# Fitting a minibinder to a FAS1-like dehydratase domain

This site asks a binder to satisfy an exposed strand edge, cover a proline-rich loop and accommodate the arginines on either side, so hydrogen bonding, nonpolar packing and charge all have to work in one pose. The target is a FAS1-like dehydratase domain-containing protein from unclassified Betaproteobacteria, and the binder has 81 residues. Nothing here is measured: structures and binding effects alike are computational predictions.

Target: MELSNATEYRPVYDWAYATVGDAASPVTVEISADKILQYAAAQRDTNPVYQRDAGNALGVPPVMVRVYAPLRRRELVAEKGALYPNHPTPAVHWRCRVMENLRVGEHITSVTRVHDKYLRNGRHFISWQVEARRGSDTVALFEYVNLWDRGRPEDKNR

Starting binder: MIFEFEYSAEKLEEKNEELFDELIDLMMKLEKKFMKKGKYEKAEQFFDAIYARMFFSDYKTKEEYIKAFERIIKEMEKFLK

In silico complex, binder last:
């Protein structure tokens, strides 16, 4: 057996492979006025605080956390040397907590990690956490729970 | 803390386990359509918005939830052409 052939094997990051504490490398995102304006336009949000005329008072919509602290599951899986599952992973829970107002120009560093994994009612779940920091202060914390299963047999539907 | 948001199909499970199980299957069905067309990765954030609206909706019955999901799945078939 040649070891060089074995080194190209990449397991699937399925529920059994996933390990609590697995983490992606940190990512840093600058909060951009242009991104806020684009996000507000795409959502047809007419709140004056999210418009160009707000100038220096331009607000950061709390739900834009997905932009400045992204959920980096695929990057985490790749960094573990694994293949991303080839089945859907529906999100059954999302919780977002923002502790402080953020401002245009701030740099937000976030880490995606496997926070928990569990079996519930015969289905496998992974709880993902994104922790966002400004310097040493945690400014936002996001929790996502995804089904991490290939699916059940279709006998329930037929 | 200045903002908190949560949606959880799991809270529905506490009230109606059969409905939760059926919604999971519908979520799988919806997302598989995107996967078959090679569009799953780009579409993932849209699923969260769809589910948030569904689970914040004030539907009264299991049948209303199921019908709403089936309509969304049908509409998405045109998007995936």
């Amino acid at each position: 057996m040649e070891l060089s052939n074995a080194t190209e094997y990449r397991p699937v990051y399925d529920w059994a492979y996933a390990t609590v504490g697995d983490a992606a490398s940190p990512v840093t995102v600058e909060i951009s006025a242009d991104k806020i304006l684009q996000y507000a336009a795409a959502q047809r949000d007419t709140n004056p605080v999210y418009q160009r005329d707000a100038g220096n008072a331009l607000g950061v919509p709390p739900v834009m956390v997905r932009v400045y602290a992204p959920l980096r599951r695929r990057e985490l899986v790749a960094e573990k040397g694994a293949l991303y599952p080839n089945h859907p992973t529906p999100a059954v829970h999302w919780r977002c907590r923002v502790m402080e107002n953020l401002r245009v120009g701030e740099h937000i560093t976030s880490v995606t990690r496997v926070h928990d994994k569990y079996l519930r009612n015969g289905r496998h779940f992974i709880s993902w956490q994104v922790e966002a920091r400004r310097g040493s202060d945690t400014v936002a914390l996001f929790e996502y729970v995804n089904l991490w299963d290939r699916g059940r047999p279709e006998d329930k539907n037929r | 803390m200045i903002f908190e948001f949560e949606y959880s199909a799991e809270k529905l499970e506490e009230k109606n386990e059969e409905l939760f199980d059926e919604l999971i299957d519908l979520m799988m069905k919806l997302e598989k359509k995107f996967m078959k067309k090679g569009k799953y990765e780009k579409a993932e954030q849209f699923f969260d918005a769809i589910y948030a609206r569904m689970f914040f909706s004030d539907y009264k019955t299991k049948e209303e939830y199921i019908k709403a999901f089936e309509r969304i799945i049908k509409e998405m078939e045109k998007f995936l052409k």

The binder's first strand pairs with the target strand running from V92 to V98. Its second helix lies across target P88, P90 and L147, while its acidic side chains meet target R73, R74, R120 and R123. Each round makes one or more swaps in the template, the best design so far. Swaps always name binder residues.

## Round 1: E44->D

E44, on the binder's third helix, forms salt bridges with target R73 and R74. The E44->D variant is predicted to lose a great deal of affinity and is set aside. D44 only grazes R74. Aspartate keeps the charge but is a methylene shorter, so the likely problem is reach.

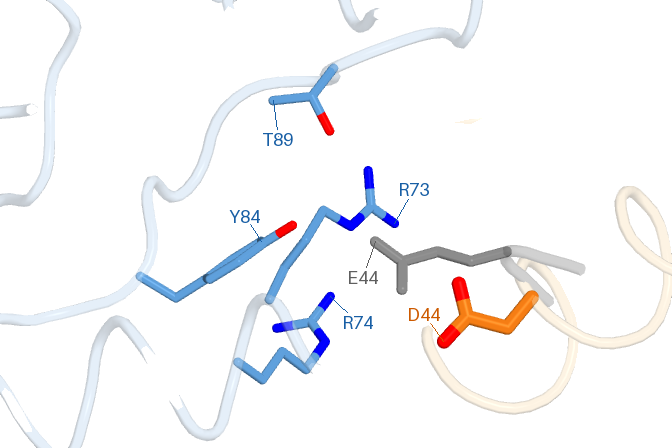
E44->D beside target R73, R74, Y84 and T89, with the old side chain gray, the new one orange and target residues blue. In every panel, a dashed line is a polar contact in that particular model; a bond that most other predictions lack is treated as absent in the text.

## Round 2: I73->A

The binder's I73 sits in its fourth helix and has no lasting contact with the target. The I73->A variant is predicted to bind more tightly than the template, and replaces it. A73 is also out of contact. Elsewhere, binder E13 gains a hydrogen bond to target N121 and E10 loses one to target Y118. The contacts don't explain the gain, which may arise within the binder's own fold.

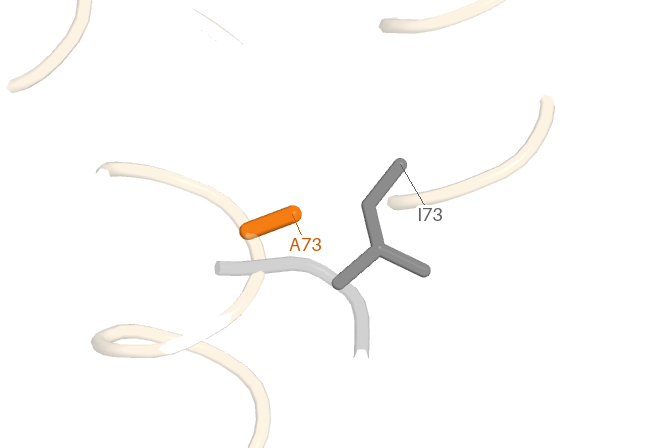
I73->A, with no target residue near enough to be drawn.

## Round 3: M27->E

M27, in the second helix, rests against target P90. For M27->E the computed call is worse, and the template stands. E27 still meets P90, but binder E31 loses its contact with that ring. A proline ring offers nothing to a carboxylate, so methionine is probably the better cover.

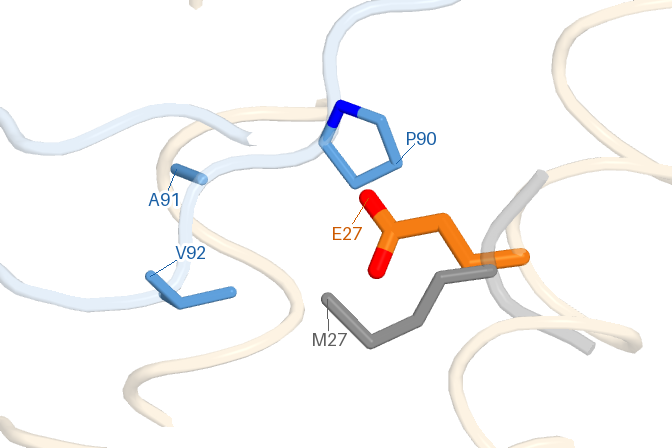
M27->E with target P90, A91 and V92.

## Round 4: I2->K/K32->E/Y51->F

On the binder's strand, I2 makes a backbone hydrogen bond to target V98 and lies along V98 through N101. K32 touches target P88, and Y51 brushes target A91. Grafting these swaps onto the template greatly loosens its modelled grip, so they are dropped.

K2 retains only a contact with target M99, E32 still touches P88, and F51 is clear of the target. Binder M1 also leaves target R97. A frayed strand end is a plausible cause, though the swaps aren't separated.

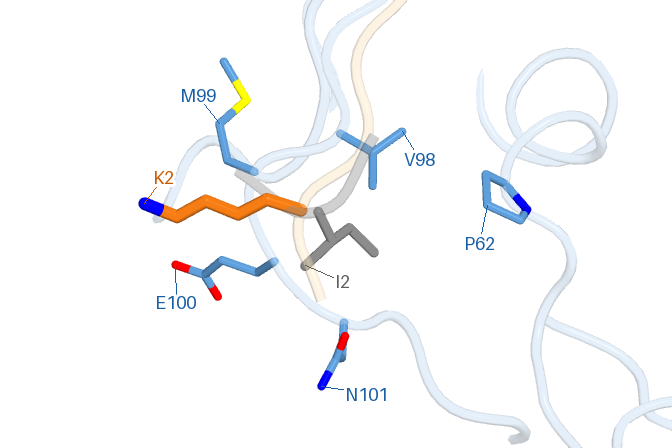
I2->K with target P62, V98, M99, E100 and N101.

## Round 5: A9->L

A9 begins the first helix and makes a backbone hydrogen bond to target V92. With A9->L, predicted affinity roughly matches the template's, and alanine stays. L9 keeps the bond and adds side-chain contact with V92. Extra nonpolar contact here apparently buys little.

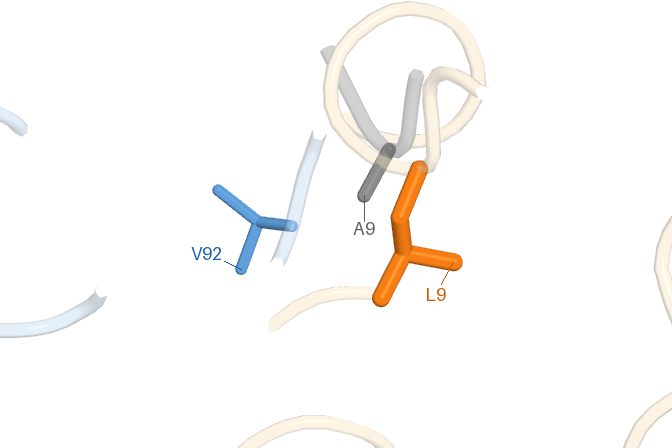
A9->L beside target V92.

## Round 6: E17->K

E17, in the second helix, lies against target N121. The E17->K variant is expected to keep about the same affinity and isn't adopted. K17 still touches N121, a neutral partner that presumably tolerates either charge. Binder D21 loses its salt bridge to target R152 at no evident cost.

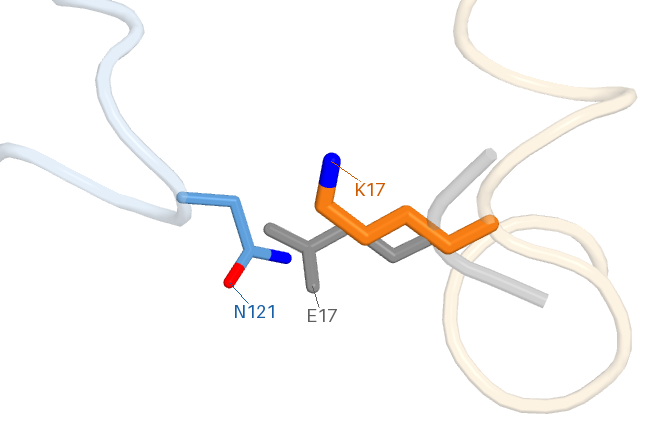
E17->K beside target N121.

## Round 7: I24->F/D25->E/M27->V

Along the second helix, I24 touches target R123, D25 forms a salt bridge with it, and M27 covers target P90. The triple variant is predicted to bind far less tightly than the template and is discarded.

F24 reaches target P90, V92 and L147, E25 switches to target R152, and V27 loses touch with the target. Binder E31 also comes off P90. The new aromatic contacts may come at the price of reseating the helix, but no single swap can be blamed.

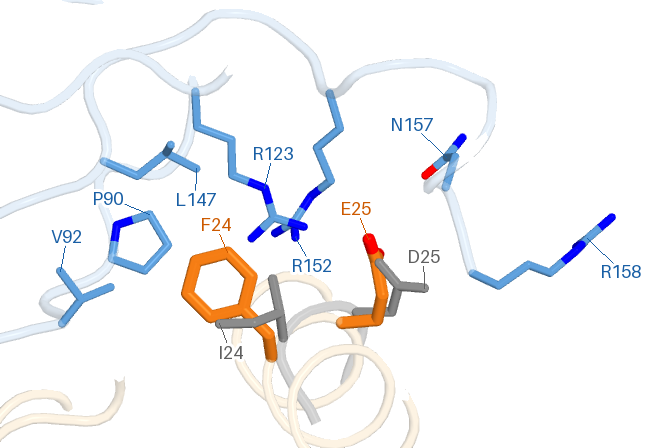
I24->F and D25->E, with the old binder laid onto the new pose, near target P90, V92, R123, L147 and R152.

## Round 8: F3->R/A9->G/F55->Q

F3 lies in a nonpolar patch formed by target P62, V63, C96 and V98. A9 bonds to the backbone of target V92, and F55, in the third helix, has no persistent partner on the target. The predicted call is worse, leaving the template unchanged.

R3 keeps the backbone bond to V98, but its packing shrinks to P62. G9 keeps its bond, and Q55 stays out of contact. Arginine seems a poor fit for that patch, although glycine's flexibility could also contribute.

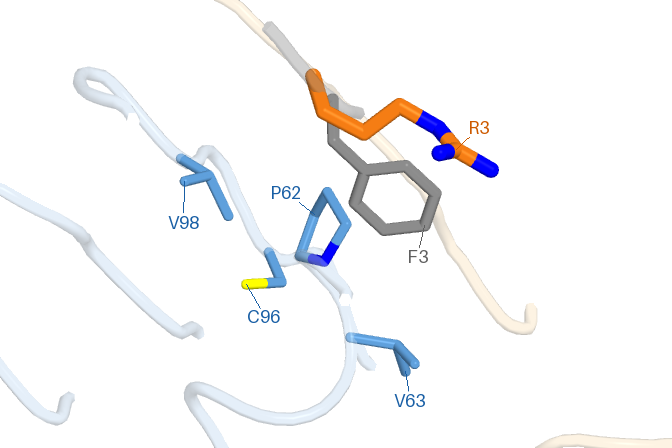
F3->R with target P62, V63, C96 and V98.

## Round 9: E14->N/K32->R/Y40->R

E14 forms a salt bridge with target R120, and K32 touches target P88. Y40, in the third helix, also rests on P88 and hydrogen-bonds to the backbone of target T89. Adding these swaps weakens the template's predicted hold, and none is kept.

N14 makes a hydrogen bond to R120, and R32 stays on P88. R40 finds hydrogen bonds to target P85, H87 and T89, but leaves P88 and brings positive charge close to target R74. That repulsion and the lost salt bridge could each outweigh the new bonds.

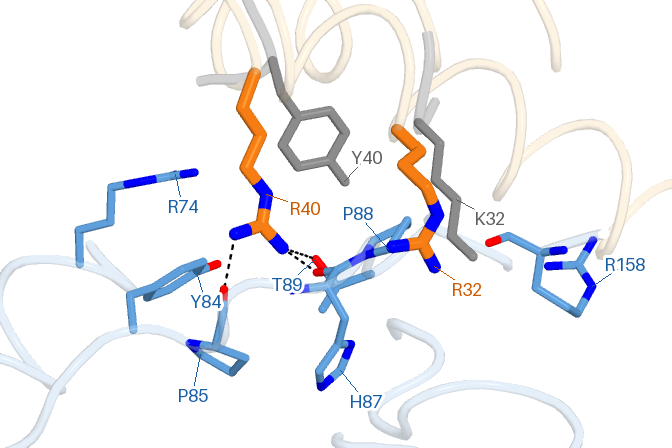
Y40->R and K32->R near target R74, Y84, P85, H87, P88 and T89.

## Round 10: E31->D

E31, in the second helix, spans target P88 and P90. Computed affinity for E31->D falls far below the template's, so glutamate stays. D31 touches only P88. With the charge unchanged, the inference is that glutamate's length matters, letting its methylenes lie against the proline rings. Aspartate's lower helix propensity may add to the cost.

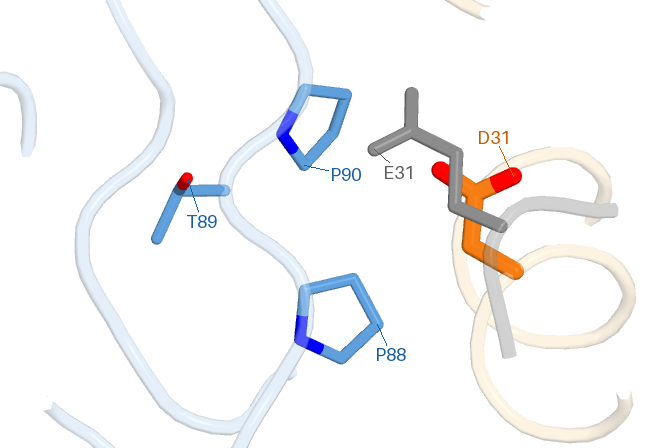
E31->D with target P88, T89 and P90.

## Round 11: Y7->I/D21->E/D58->K

Y7 pairs through its backbone with target W94 and leans against that residue. D21 forms salt bridges with target R123 and R152, while D58 sits in a loop out of contact. This variant is predicted to hold its affinity, and the template remains.

I7 preserves the W94 contacts, E21 keeps the salt bridges and nestles against R123, and K58 touches nothing on the target. The swaps appear tolerated, unless their effects cancel.

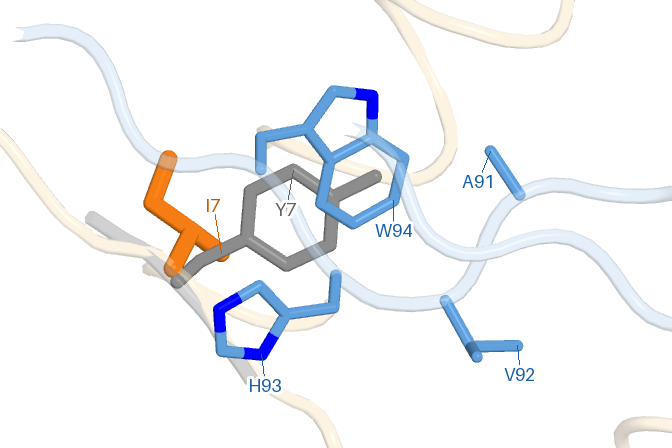
Y7->I with target A91, V92, H93 and W94.

## Round 12: M28->A

M28 reaches from the second helix to target P88, P90 and L147. In the model, M28->A binds far less tightly than the template and is not retained. A28 touches only P88, and binder Y40 slips off that proline. A methyl group probably leaves this nonpolar hollow underfilled.

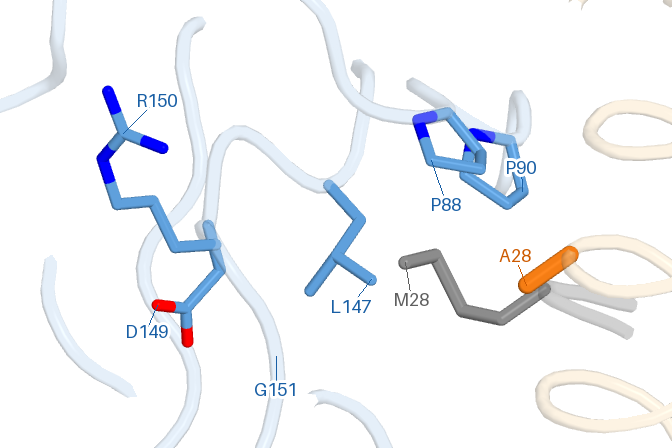
M28->A with target P88, P90 and L147.

## Round 13: E13->Q/E41->M/E44->L

E13, in the first helix, forms a salt bridge with target R120 and a hydrogen bond with N121. E41 pairs with target R74, and E44 with target R73 and R74, also hydrogen-bonding to Y84. The computed call is much worse, and the template stands.

Q13 merely rests against R120, while M41 and L44 lose contact altogether. Stripping the acids from the third helix is the likely problem, given round 1, though these swaps are tested only together.

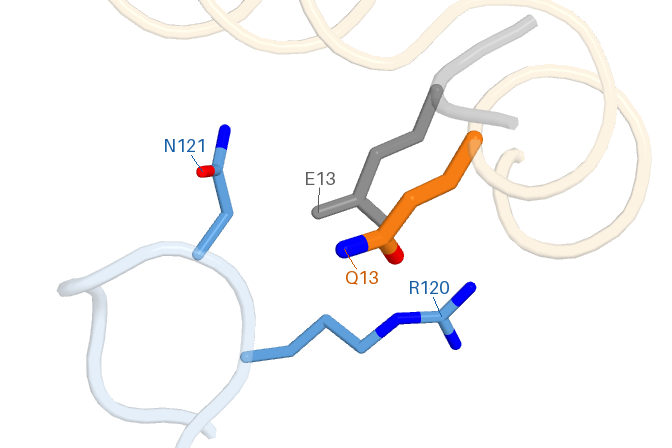
E13->Q beside target R120 and N121.

## Round 14: Y7->L

Y7 supplies backbone pairing and side-chain contact to target W94. Grafting Y7->L onto the template loosens its predicted grip, so tyrosine stays. L7 keeps the same contacts, which therefore don't explain the loss. Leucine favors strands less than tyrosine or isoleucine does, and that could account for the difference from round 11.

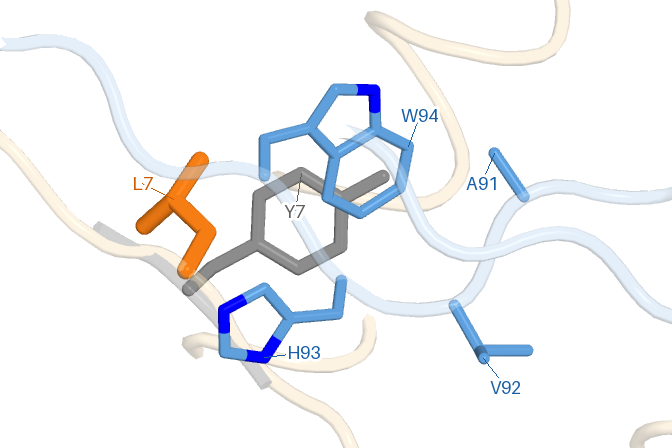
Y7->L with target A91, V92, H93 and W94.

## Round 15: E41->S

E41 lies along target R74 and forms a salt bridge with it. With E41->S, predicted affinity drops sharply relative to the template, and the swap is dropped. S41 is out of contact, and neighboring binder Y40 loses its hydrogen bond to target T89. Serine lacks glutamate's charge and reach, and methionine also failed to engage R74, so the ion pair probably anchors this helix.

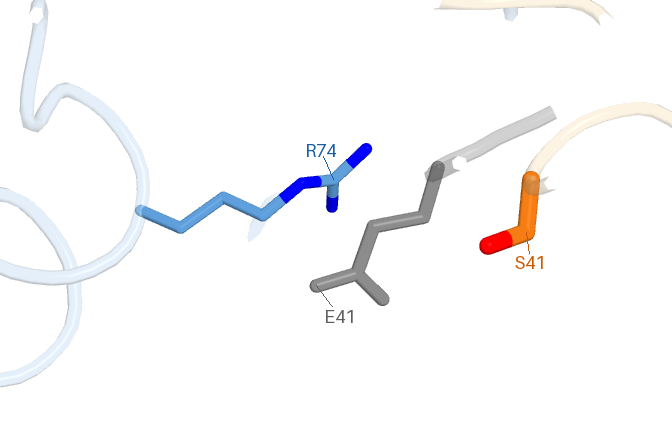
E41->S beside target R74.

## Round 16: F3->L/E14->I/E44->K

F3 fills the patch at target P62, V63, C96 and V98. E14 pairs with target R120, and E44 engages target R73, R74 and Y84. The variant is predicted to lose affinity and is set aside.

L3 keeps its backbone bond but packs only against P62, and I14 hardly reaches R120. K44 puts like charge near R73, though it finds a hydrogen bond to the backbone of target T89. Any of the swaps could contribute. The contacts don't settle why this predicted loss is milder than with E44->D alone.

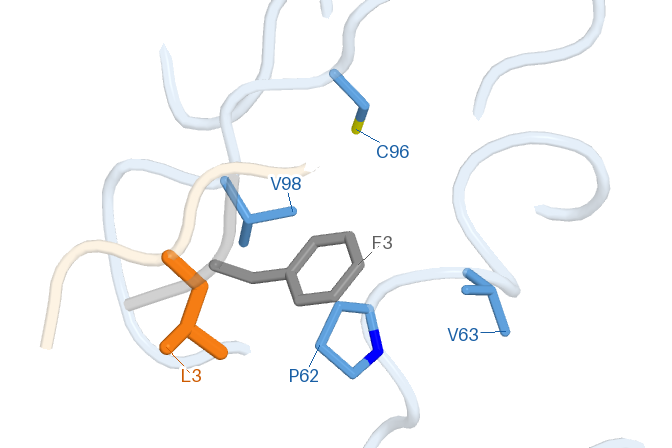
F3->L with target P62, V63, C96 and V98.

## Round 17: M28->I

M28 bridges target P88, P90 and L147. The M28->I variant is expected to bind less tightly than the template, so methionine stays. I28 touches only L147. The shorter, branched side chain seems to miss the prolines in this setting, though its greater bulk may be why it fares better than alanine.

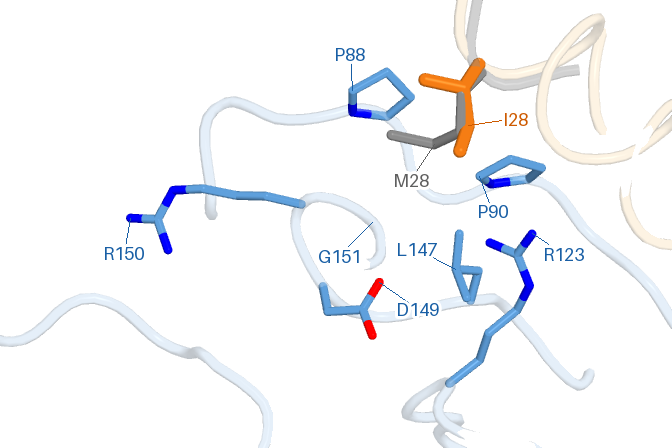
M28->I near target P88, P90, R123 and L147.

## Round 18: Y7->I/E13->A/M28->I

Y7 pairs with target W94, E13 engages target R120 and N121, and M28 covers target P88, P90 and L147. The predicted call is better, and this variant becomes the template.

I7 keeps the W94 contacts, and A13 only skims R120. I28 now reaches P90 as well as L147, while binder E10 settles against target Y118 and regains its hydrogen bond. Since M28->I alone was unfavorable, its effect probably depends on the other swaps or is outweighed by them. A small shift in the helices would fit, but no individual swap can take the credit.

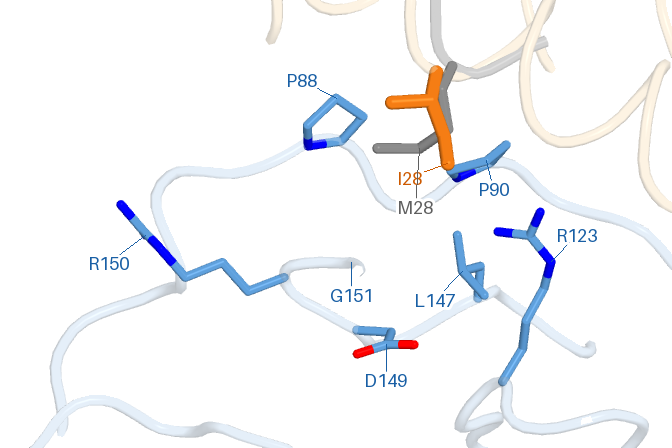
M28->I in the triple variant, near target P88, P90, R123 and L147.

## The resulting design

The best design overall carries Y7->I/E13->A/M28->I/I73->A. It is predicted to bind far better than the starting binder, and its modelled interface is a confident one.

Final binder: MIFEFEISAEKLAEKNEELFDELIDLMIKLEKKFMKKGKYEKAEQFFDAIYARMFFSDYKTKEEYIKAFERIAKEMEKFLK

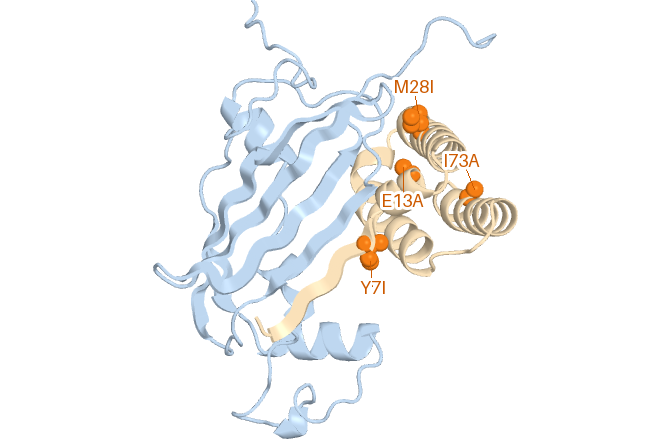
The whole final complex, with the target pale blue, the binder pale orange and the side chains that differ from the start as orange spheres.

## What this target wants

The predictions favor a binder strand paired along target V92 to V98. The best design keeps I2 at its tip and the aromatic F3 against target P62 and V63, although swaps at those positions were made only in combinations. At binder position 7, tyrosine or isoleucine appears to suit target W94 better than leucine.

Over target P88, P90 and L147, they favor side chains with enough length and nonpolar surface: binder M27, E31 and a substantial hydrophobic residue at 28. Methionine serves there, and isoleucine is favored only alongside the swaps at 7 and 13. Binder Y40 adds cover for the same loop.

Facing target R73 and R74, they favor glutamates at binder positions 41 and 44. Other charges look more negotiable: the E13 salt bridge can go, and position 17 accepts lysine. Binder D21 and D25 remain paired with target R123.

The changes to avoid are shortening E31 or E44 to aspartate, removing the acid at 41, shrinking 28 to alanine and putting glutamate at 27. Positive charge near the target's arginine pair is also suspect, on evidence from combined swaps.